The target was the very short patch repair endonuclease of Chryseolinea soli: MDTVTKEKRSWMMSRVGPKNTAPERILSRLLRKNKIRYRKHLKSLPGTPDFTLSELRTVIFVHGCFWHGHKNCKYYKLPDTNSVFWKQKVEANRLRDRTKSRVLKKAGWRVVTVWQCQLRKSEFLDKLFTKLTSE

The starting binder was a nanobody (VHH): QVQLVESGGGLVQAGGSLRLSCVVSGSVSDVILMGWYRQAPGKQRELVAAIDGFGSTDYVDSVKGRFTISKDNAKKTVYLQMNSLKPEDTADYFCNLLSYNGGYREVWGQGTQVTVSS

The site combined an aromatic patch on the target (Phe66, Trp67, Phe85 and Trp86) with a loop running from Lys74 to Asn82. In the starting model, CDR1, CDR2 and nearby framework residues covered the patch, while CDR3 lay along the loop. The binder also reached target Trp11, Ser14, Gln116 and Arg120. Residues are numbered sequentially along each chain, not by an antibody scheme.

All structures, and all judgments of whether a mutation strengthened, weakened or maintained binding, came from computation rather than measurement. Each variant was made from and compared with the best design so far, called the template.

## Variant 1: positions 29 and 104

Serine 29 was mutated to glutamine in CDR1, and tyrosine 104 to valine in CDR3. The serine backbone had hydrogen-bonded to target Ser10, while the tyrosine had rested on target Lys74 and Lys77 and bonded to the Lys74 backbone.

The pair was predicted to be advantageous and became the template. Gln29 lay against target Arg120, and Val104 against target Tyr75 and Lys77. New backbone hydrogen bonds joined binder Val31 to target Gln116 and binder Leu47 to target Asn82. These may have outweighed the polar contacts lost, although neither mutation could be credited alone.

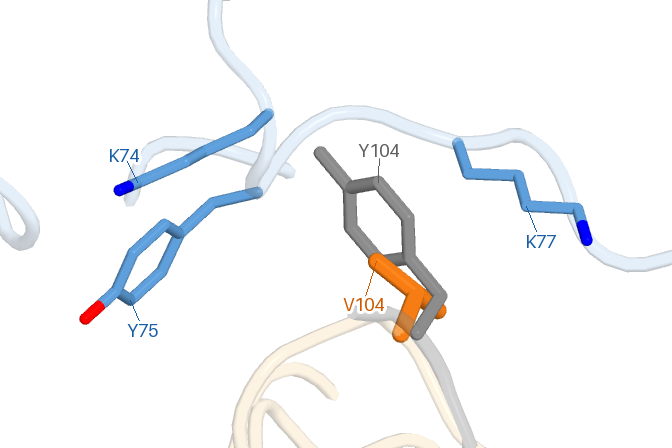
Tyrosine 104 (gray) to valine (orange) beside target Lys74, Tyr75 and Lys77 (blue), with the old binder laid onto the new pose. Only one of the repeated predictions is pictured each time, with dashes for its possible hydrogen bonds; the description keeps to bonds found in a majority of the models.

## Variant 2: positions 54 and 57

Both mutations fell in CDR2: phenylalanine 54 to lysine and threonine 57 to proline. The phenylalanine had occupied a pocket formed by target Pro23, Val62, His63, Gly64, Gln116 and Leu119, whereas the threonine had only grazed target Trp67.

The predicted effect was strongly negative. Lys54 formed salt bridges with target Glu24 and Asp50, but the binder shifted and lost its bond to Gln116. Charge pairing probably could not replace the ring's packing, and proline may also have strained the backbone.

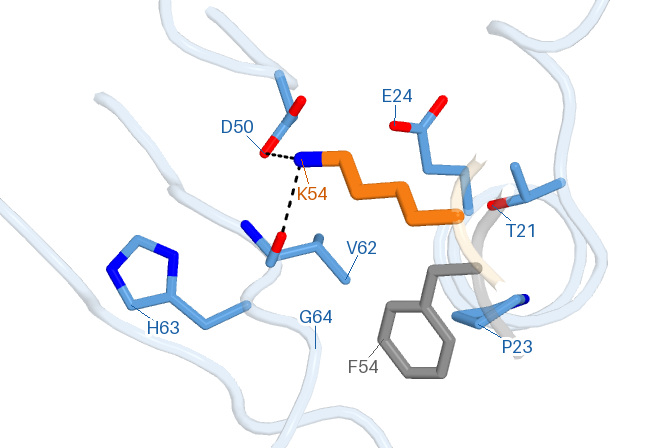
Phenylalanine 54 to lysine, with target Pro23, Glu24, Asp50 and Val62.

## Variant 3: positions 56 and 100

Serine 56, a CDR2 residue resting on target Trp67, was changed to glycine. Tyrosine 100, a CDR3 residue touching target Lys74 and Tyr75, was changed to methionine.

This variant was predicted to be severely damaging. Gly56 scarcely reached Trp67, Met100 kept only Lys74, and the displaced binder lost its bonds to target Gln116 and Asn82. Reduced packing against two of the target's aromatic rings was a plausible cause.

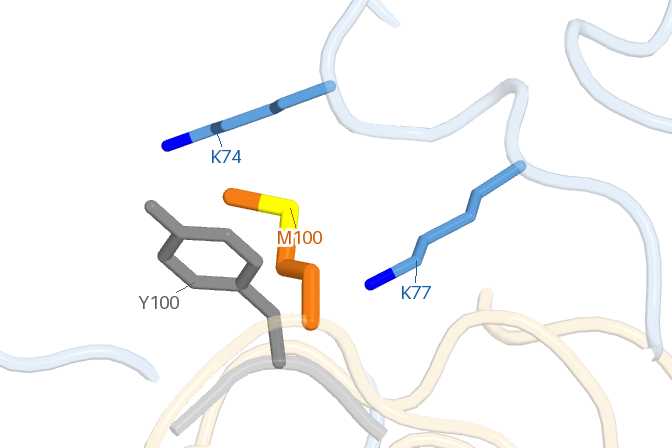
Tyrosine 100 to methionine near target Lys74 and Lys77, with the old binder superimposed on the new pose.

## Variant 4: positions 32, 58 and 98

Each CDR received one mutation: isoleucine 32 to phenylalanine, aspartate 58 to histidine and leucine 98 to tyrosine. On the target, the isoleucine had contacted Phe66 and Tyr75, the aspartate had touched Trp67 and formed a salt bridge with Lys89, and the leucine had brushed Lys77 and Pro79.

Together they had a large negative predicted effect. His58 replaced the salt bridge with a hydrogen bond, and Tyr98 met Pro79. The binder moved, and neither its Phe32 nor its Asp30 held Tyr75. The lost charge pair and loosened CDR1 may both have contributed.

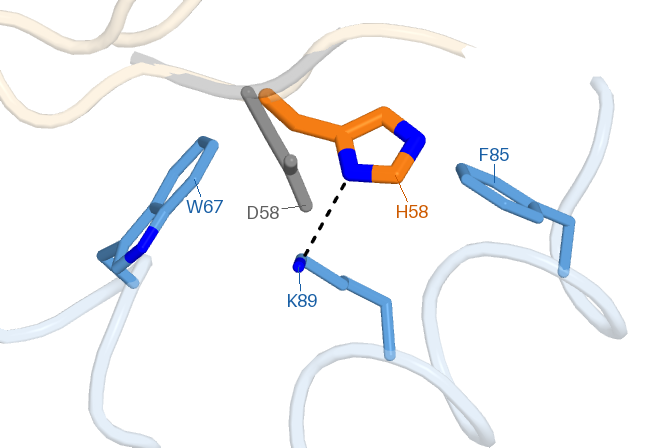
Aspartate 58 to histidine near target Trp67, Phe85 and Lys89, with the old binder superimposed on the new pose.

## Variant 5: positions 31 and 32

Valine 31 to arginine was combined with isoleucine 32 to phenylalanine. The valine backbone had bonded to target Gln116, and the isoleucine had sat against target Phe66 and Tyr75.

The combination was predicted to be highly damaging. The binder could not be placed reliably, so no contacts explained the result. Both variants carrying Phe32 fared badly, suggesting, without proof, that the ring was too bulky there.

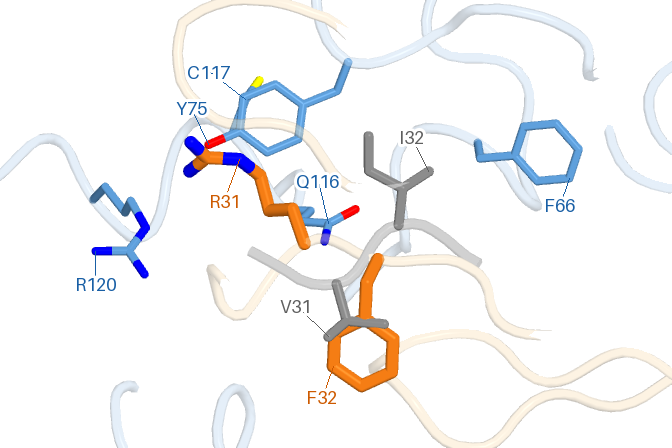
Valine 31 to arginine and isoleucine 32 to phenylalanine, laid onto the earlier pose beside target Phe66, Tyr75 and Gln116.

## Variant 6: positions 31 and 54

Valine 31, with its backbone bond to target Gln116, was mutated to alanine, and phenylalanine 54, in the target pocket, to tyrosine.

The predicted effect was sharply negative. Ala31 touched target Trp11. Tyr54 hydrogen-bonded to Gln116 and reached target Thr21, but gave up Val62, His63 and Leu119. Its hydroxyl, needing a polar partner, may have drawn the ring partly out of the pocket.

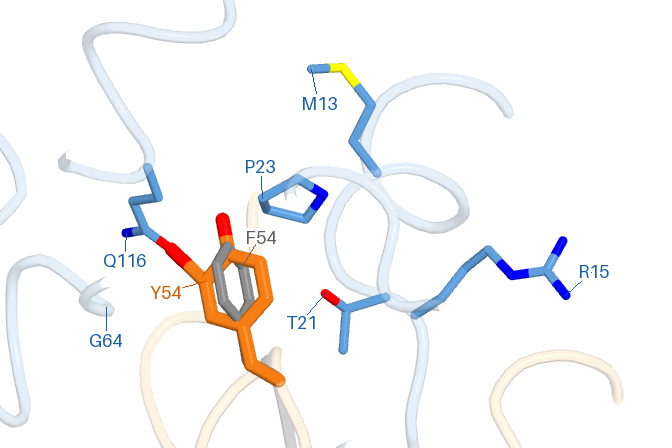
Phenylalanine 54 to tyrosine near target Thr21, Pro23, Gly64 and Gln116, with the old binder superimposed on the new pose.

## Variant 7: positions 31, 98 and 99

The mutations were valine 31 to methionine, leucine 98 to arginine and serine 99 to glycine. The valine had bonded to target Gln116, the leucine had skimmed target Lys77 and Pro79, and the serine had made no lasting contact.

The set was predicted to be advantageous and was carried forward. Met31 kept the backbone bond, and Gly99 stayed clear of the target. Arg98 lay on Pro79 and hydrogen-bonded to the Lys77 backbone, while binder Glu106 no longer sat near the like-charged target Asp80. A long hydrogen-bond donor probably suited this loop, though its contribution was not isolated.

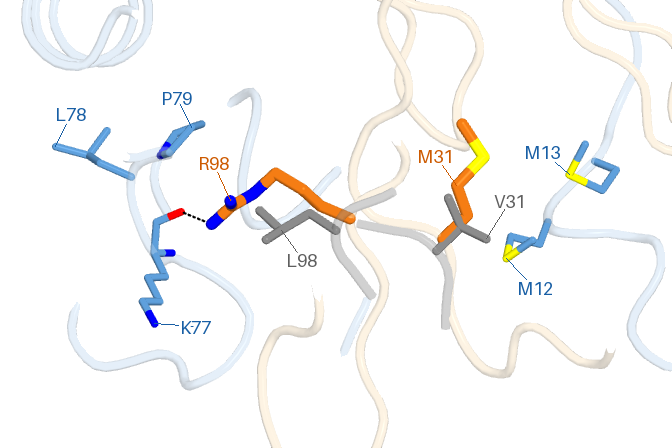
Leucine 98 to arginine and valine 31 to methionine, with target Met12, Met13, Lys77, Leu78 and Pro79.

## Variant 8: positions 30 and 54

Aspartate 30 was changed to tryptophan and phenylalanine 54 to methionine. The aspartate had made a hydrogen bond to target Tyr75 and a salt bridge with target Arg120, and the phenylalanine had filled the pocket.

These mutations were predicted to be strongly damaging. In an altered pose, Trp30 touched target Tyr75, Gln116 and Arg120 without either polar interaction, and Met54 retained only target Pro23 and Val62. Both anchoring points appeared to have been compromised.

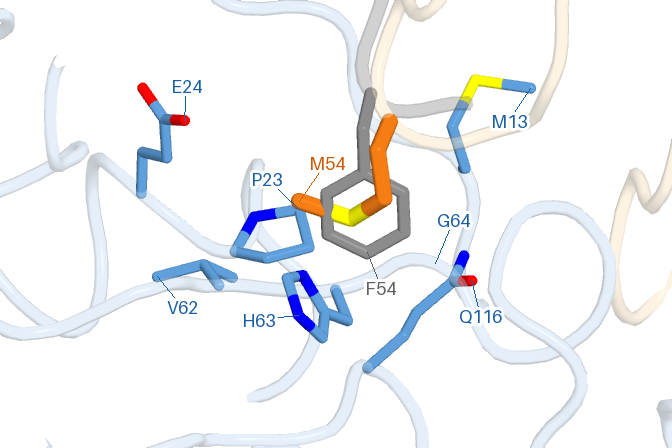
Phenylalanine 54 to methionine, with target Pro23, Val62, His63, Gly64 and Gln116.

## Variant 9: positions 30 and 55

Aspartate 30, the partner of target Tyr75 and Arg120, was mutated to glycine. Glycine 55 in CDR2, which had no stable partner, was mutated to aspartate.

The predicted effect was negative. Gly30 lost touch with the target, Asp55 only grazed target Pro18, and the binder shifted. Removing the carboxylate at position 30 was the likeliest cause, since the one added at 55 found no comparable interaction.

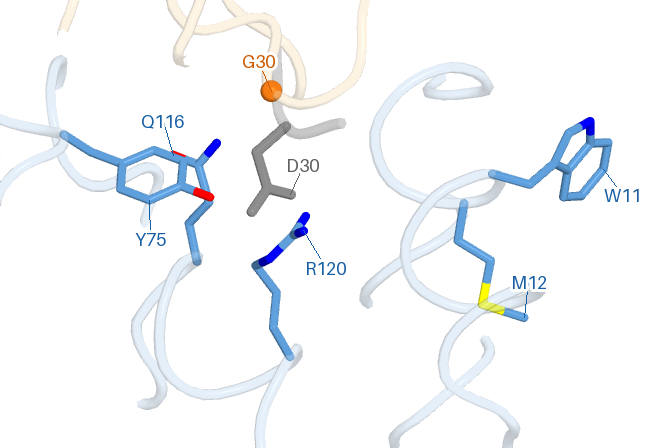
Aspartate 30 to glycine, with target Tyr75, Gln116 and Arg120.

## Variant 10: positions 29 and 31

Glutamine 29 to serine and methionine 31 to valine restored two starting residues. The outgoing residues had bonded through their backbones to target Arg120 and Gln116, respectively.

The reversions were predicted to be tolerated, and the template was retained. Both bonds survived, and Val31 also touched target Trp11 and Met12. Reliance on main-chain atoms probably explained why these side chains could be exchanged. It also suggested that the gain in variant 7 came mainly from CDR3.

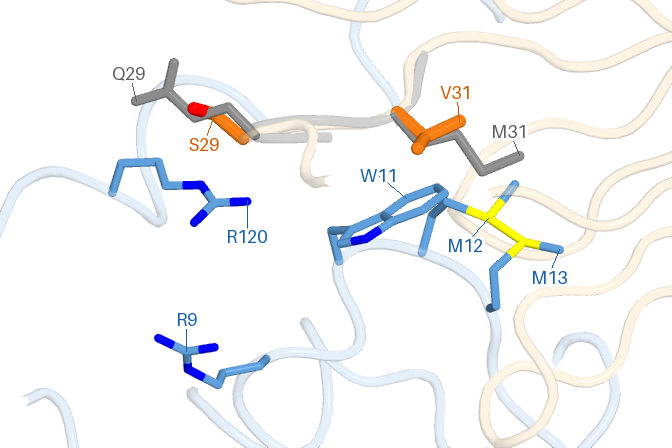
Methionine 31 to valine and glutamine 29 to serine, with target Trp11, Met12 and Arg120.

## Variant 11: positions 31, 56 and 98

This variant changed methionine 31 to isoleucine, serine 56 to glutamate and arginine 98 to leucine. On the target, the methionine had bonded to Gln116, the serine had touched Trp67, and the arginine had engaged Pro79 and the Lys77 backbone.

It was predicted to be damaging. Glu56 stayed on Trp67, but Ile31 hardly reached Gln116. Leu98 contacted target Phe66 and Pro79 without bonding to Lys77, and binder Glu106 again approached target Asp80. The lost bonds and renewed repulsion probably outweighed new framework contacts with target Thr81 and Trp86.

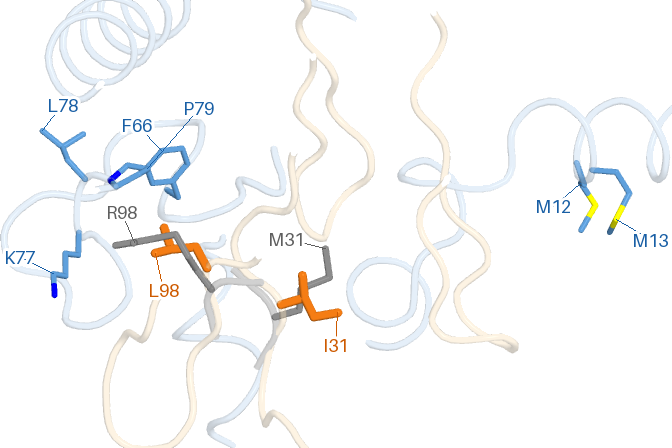
Arginine 98 to leucine and methionine 31 to isoleucine, with target Met12, Phe66, Lys77 and Pro79.

## Variant 12: positions 56 and 98

Serine 56, beside target Trp67, was mutated to histidine, and arginine 98, on target Lys77 and Pro79, to lysine.

The predicted effect was neutral, leaving the template unchanged. Although the pose moved, His56 remained against Trp67 and Lys98 kept the bond to the Lys77 backbone. Lysine, also long and positively charged, apparently stood in for arginine even without touching Pro79.

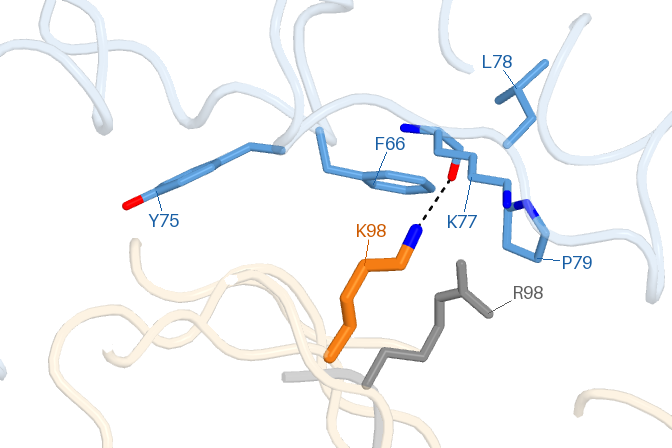
Arginine 98 to lysine, with target Lys77, Leu78 and Pro79.

## Variant 13: positions 30 and 98

Aspartate 30 to tryptophan was paired with arginine 98 to tryptophan. The aspartate had held target Tyr75 and Arg120, and the arginine target Lys77 and Pro79.

The pair was predicted to be severely damaging. Trp98 preserved the Lys77 bond and lay against target Leu78 and Pro79. Trp30 touched target Lys74 and Tyr75 but lacked the aspartate's polar interactions, and the repositioned binder lost its bond to target Gln116. Every variant lacking Asp30 had fared worse, making that loss the more likely cause.

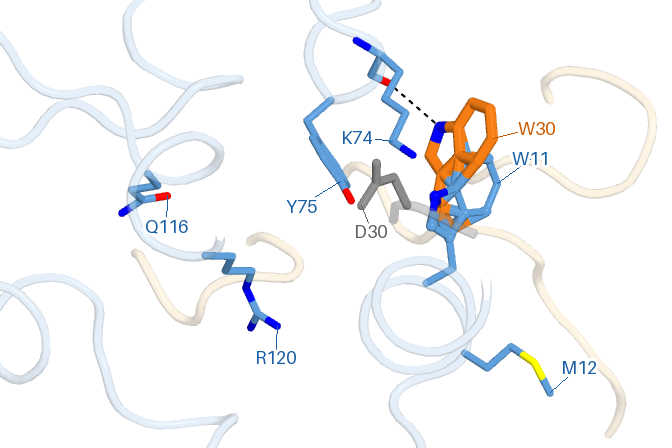
Aspartate 30 to tryptophan, with target Lys74, Tyr75, Gln116 and Arg120.

## Variant 14: positions 26 and 105

Glycine 26 was mutated to arginine in CDR1, and arginine 105 to leucine in CDR3. Neither old residue had consistently touched the target.

The predicted effect was positive, and this variant became the template. The new residues made no stable contacts either, but the pose changed, and binder Val104 moved from target Tyr75 and Lys77 to Lys74. The contacts did not explain the gain, which may have arisen indirectly from loop shape or charge placement.

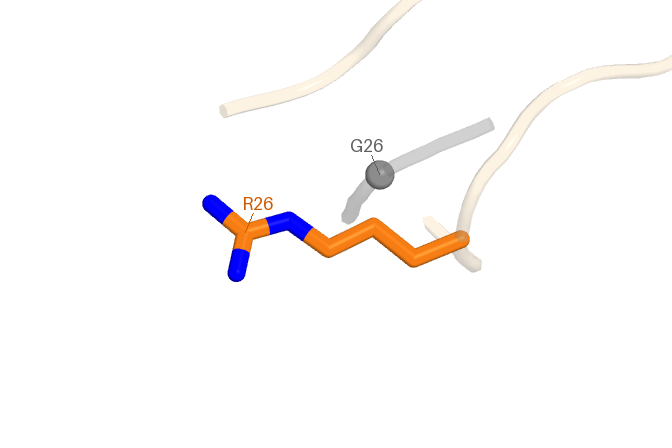
Glycine 26 to arginine, with no target residue near enough to be drawn.

## Variant 15: positions 27, 33 and 54

Serine 27 was changed to leucine, leucine 33 to tyrosine and phenylalanine 54 to leucine. The serine had lacked a regular partner, the CDR1 leucine had nestled among target Phe66, Trp67 and Trp86, and the phenylalanine had occupied the pocket.

A strongly negative effect was predicted, and no dependable complex emerged. Judging from the template alone, Tyr33 may have crowded the aromatic patch while Leu54 underfilled the pocket.

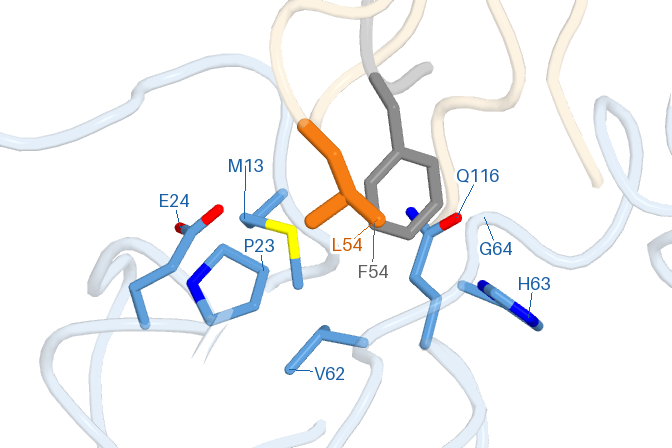
Phenylalanine 54 to leucine, with target Pro23, Val62, His63, Gly64 and Gln116.

## Variant 16: positions 50 and 100

Alanine 50 in CDR2, which had touched target Trp86, was mutated to leucine, as was tyrosine 100, which had rested on target Tyr75.

The variant was predicted to be highly damaging, and its placement was too uncertain to assign contacts. Leucine may have been too large beside Trp86, a poor substitute for a ring against Tyr75, or both.

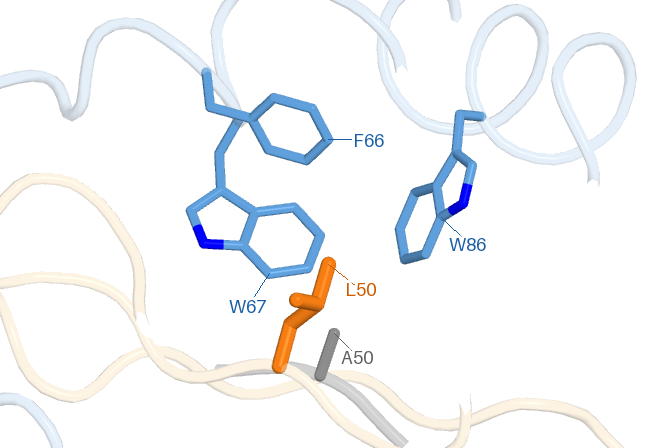
Alanine 50 to leucine, with target Phe66, Trp67 and Trp86.

## Final design and target preferences

Variant 14 was the best design, with a large predicted advantage over the start. It combined Gln29 and Val104 from variant 1, Met31, Arg98 and Gly99 from variant 7, and its own Arg26 and Leu105.

Its sequence was: QVQLVESGGGLVQAGGSLRLSCVVSRSVQDMILMGWYRQAPGKQRELVAAIDGFGSTDYVDSVKGRFTISKDNAKKTVYLQMNSLKPEDTADYFCNLRGYNGGVLEVWGQGTQVTVSS

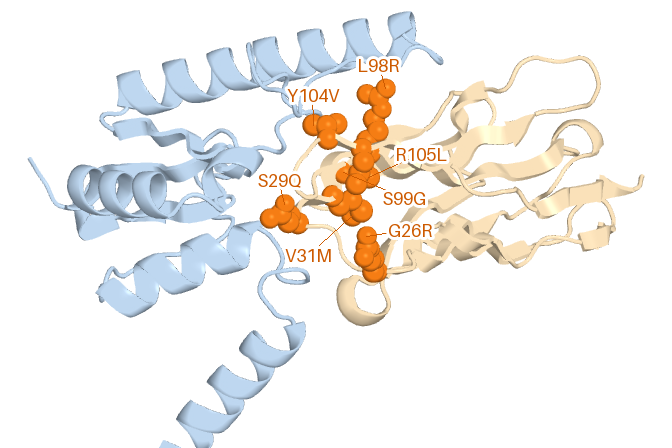
The final complex, with the target in pale blue, the binder in pale orange and side chains that differ from the start as orange spheres.

The predictions favored a binder with phenylalanine at 54 for the pocket around target Pro23 and Val62, and aspartates at 30 and 58 for target Arg120 and Lys89. They favored aliphatic Ile32 and Leu33 and a small Ala50 against the aromatic patch, Tyr100 against target Tyr75, and arginine or lysine at 98 to reach the target's Lys77 backbone. Binder positions 29 and 31 allowed some variation where their backbone bonds survived, and position 56 accepted serine or histidine against target Trp67.

The predictions disfavored replacing binder Phe54 or Tyr100, removing either aspartate, or adding bulk at 32, 33 or 50, even when new contacts appeared in exchange. Because every variant carried several mutations, these preferences for individual positions remained inferences.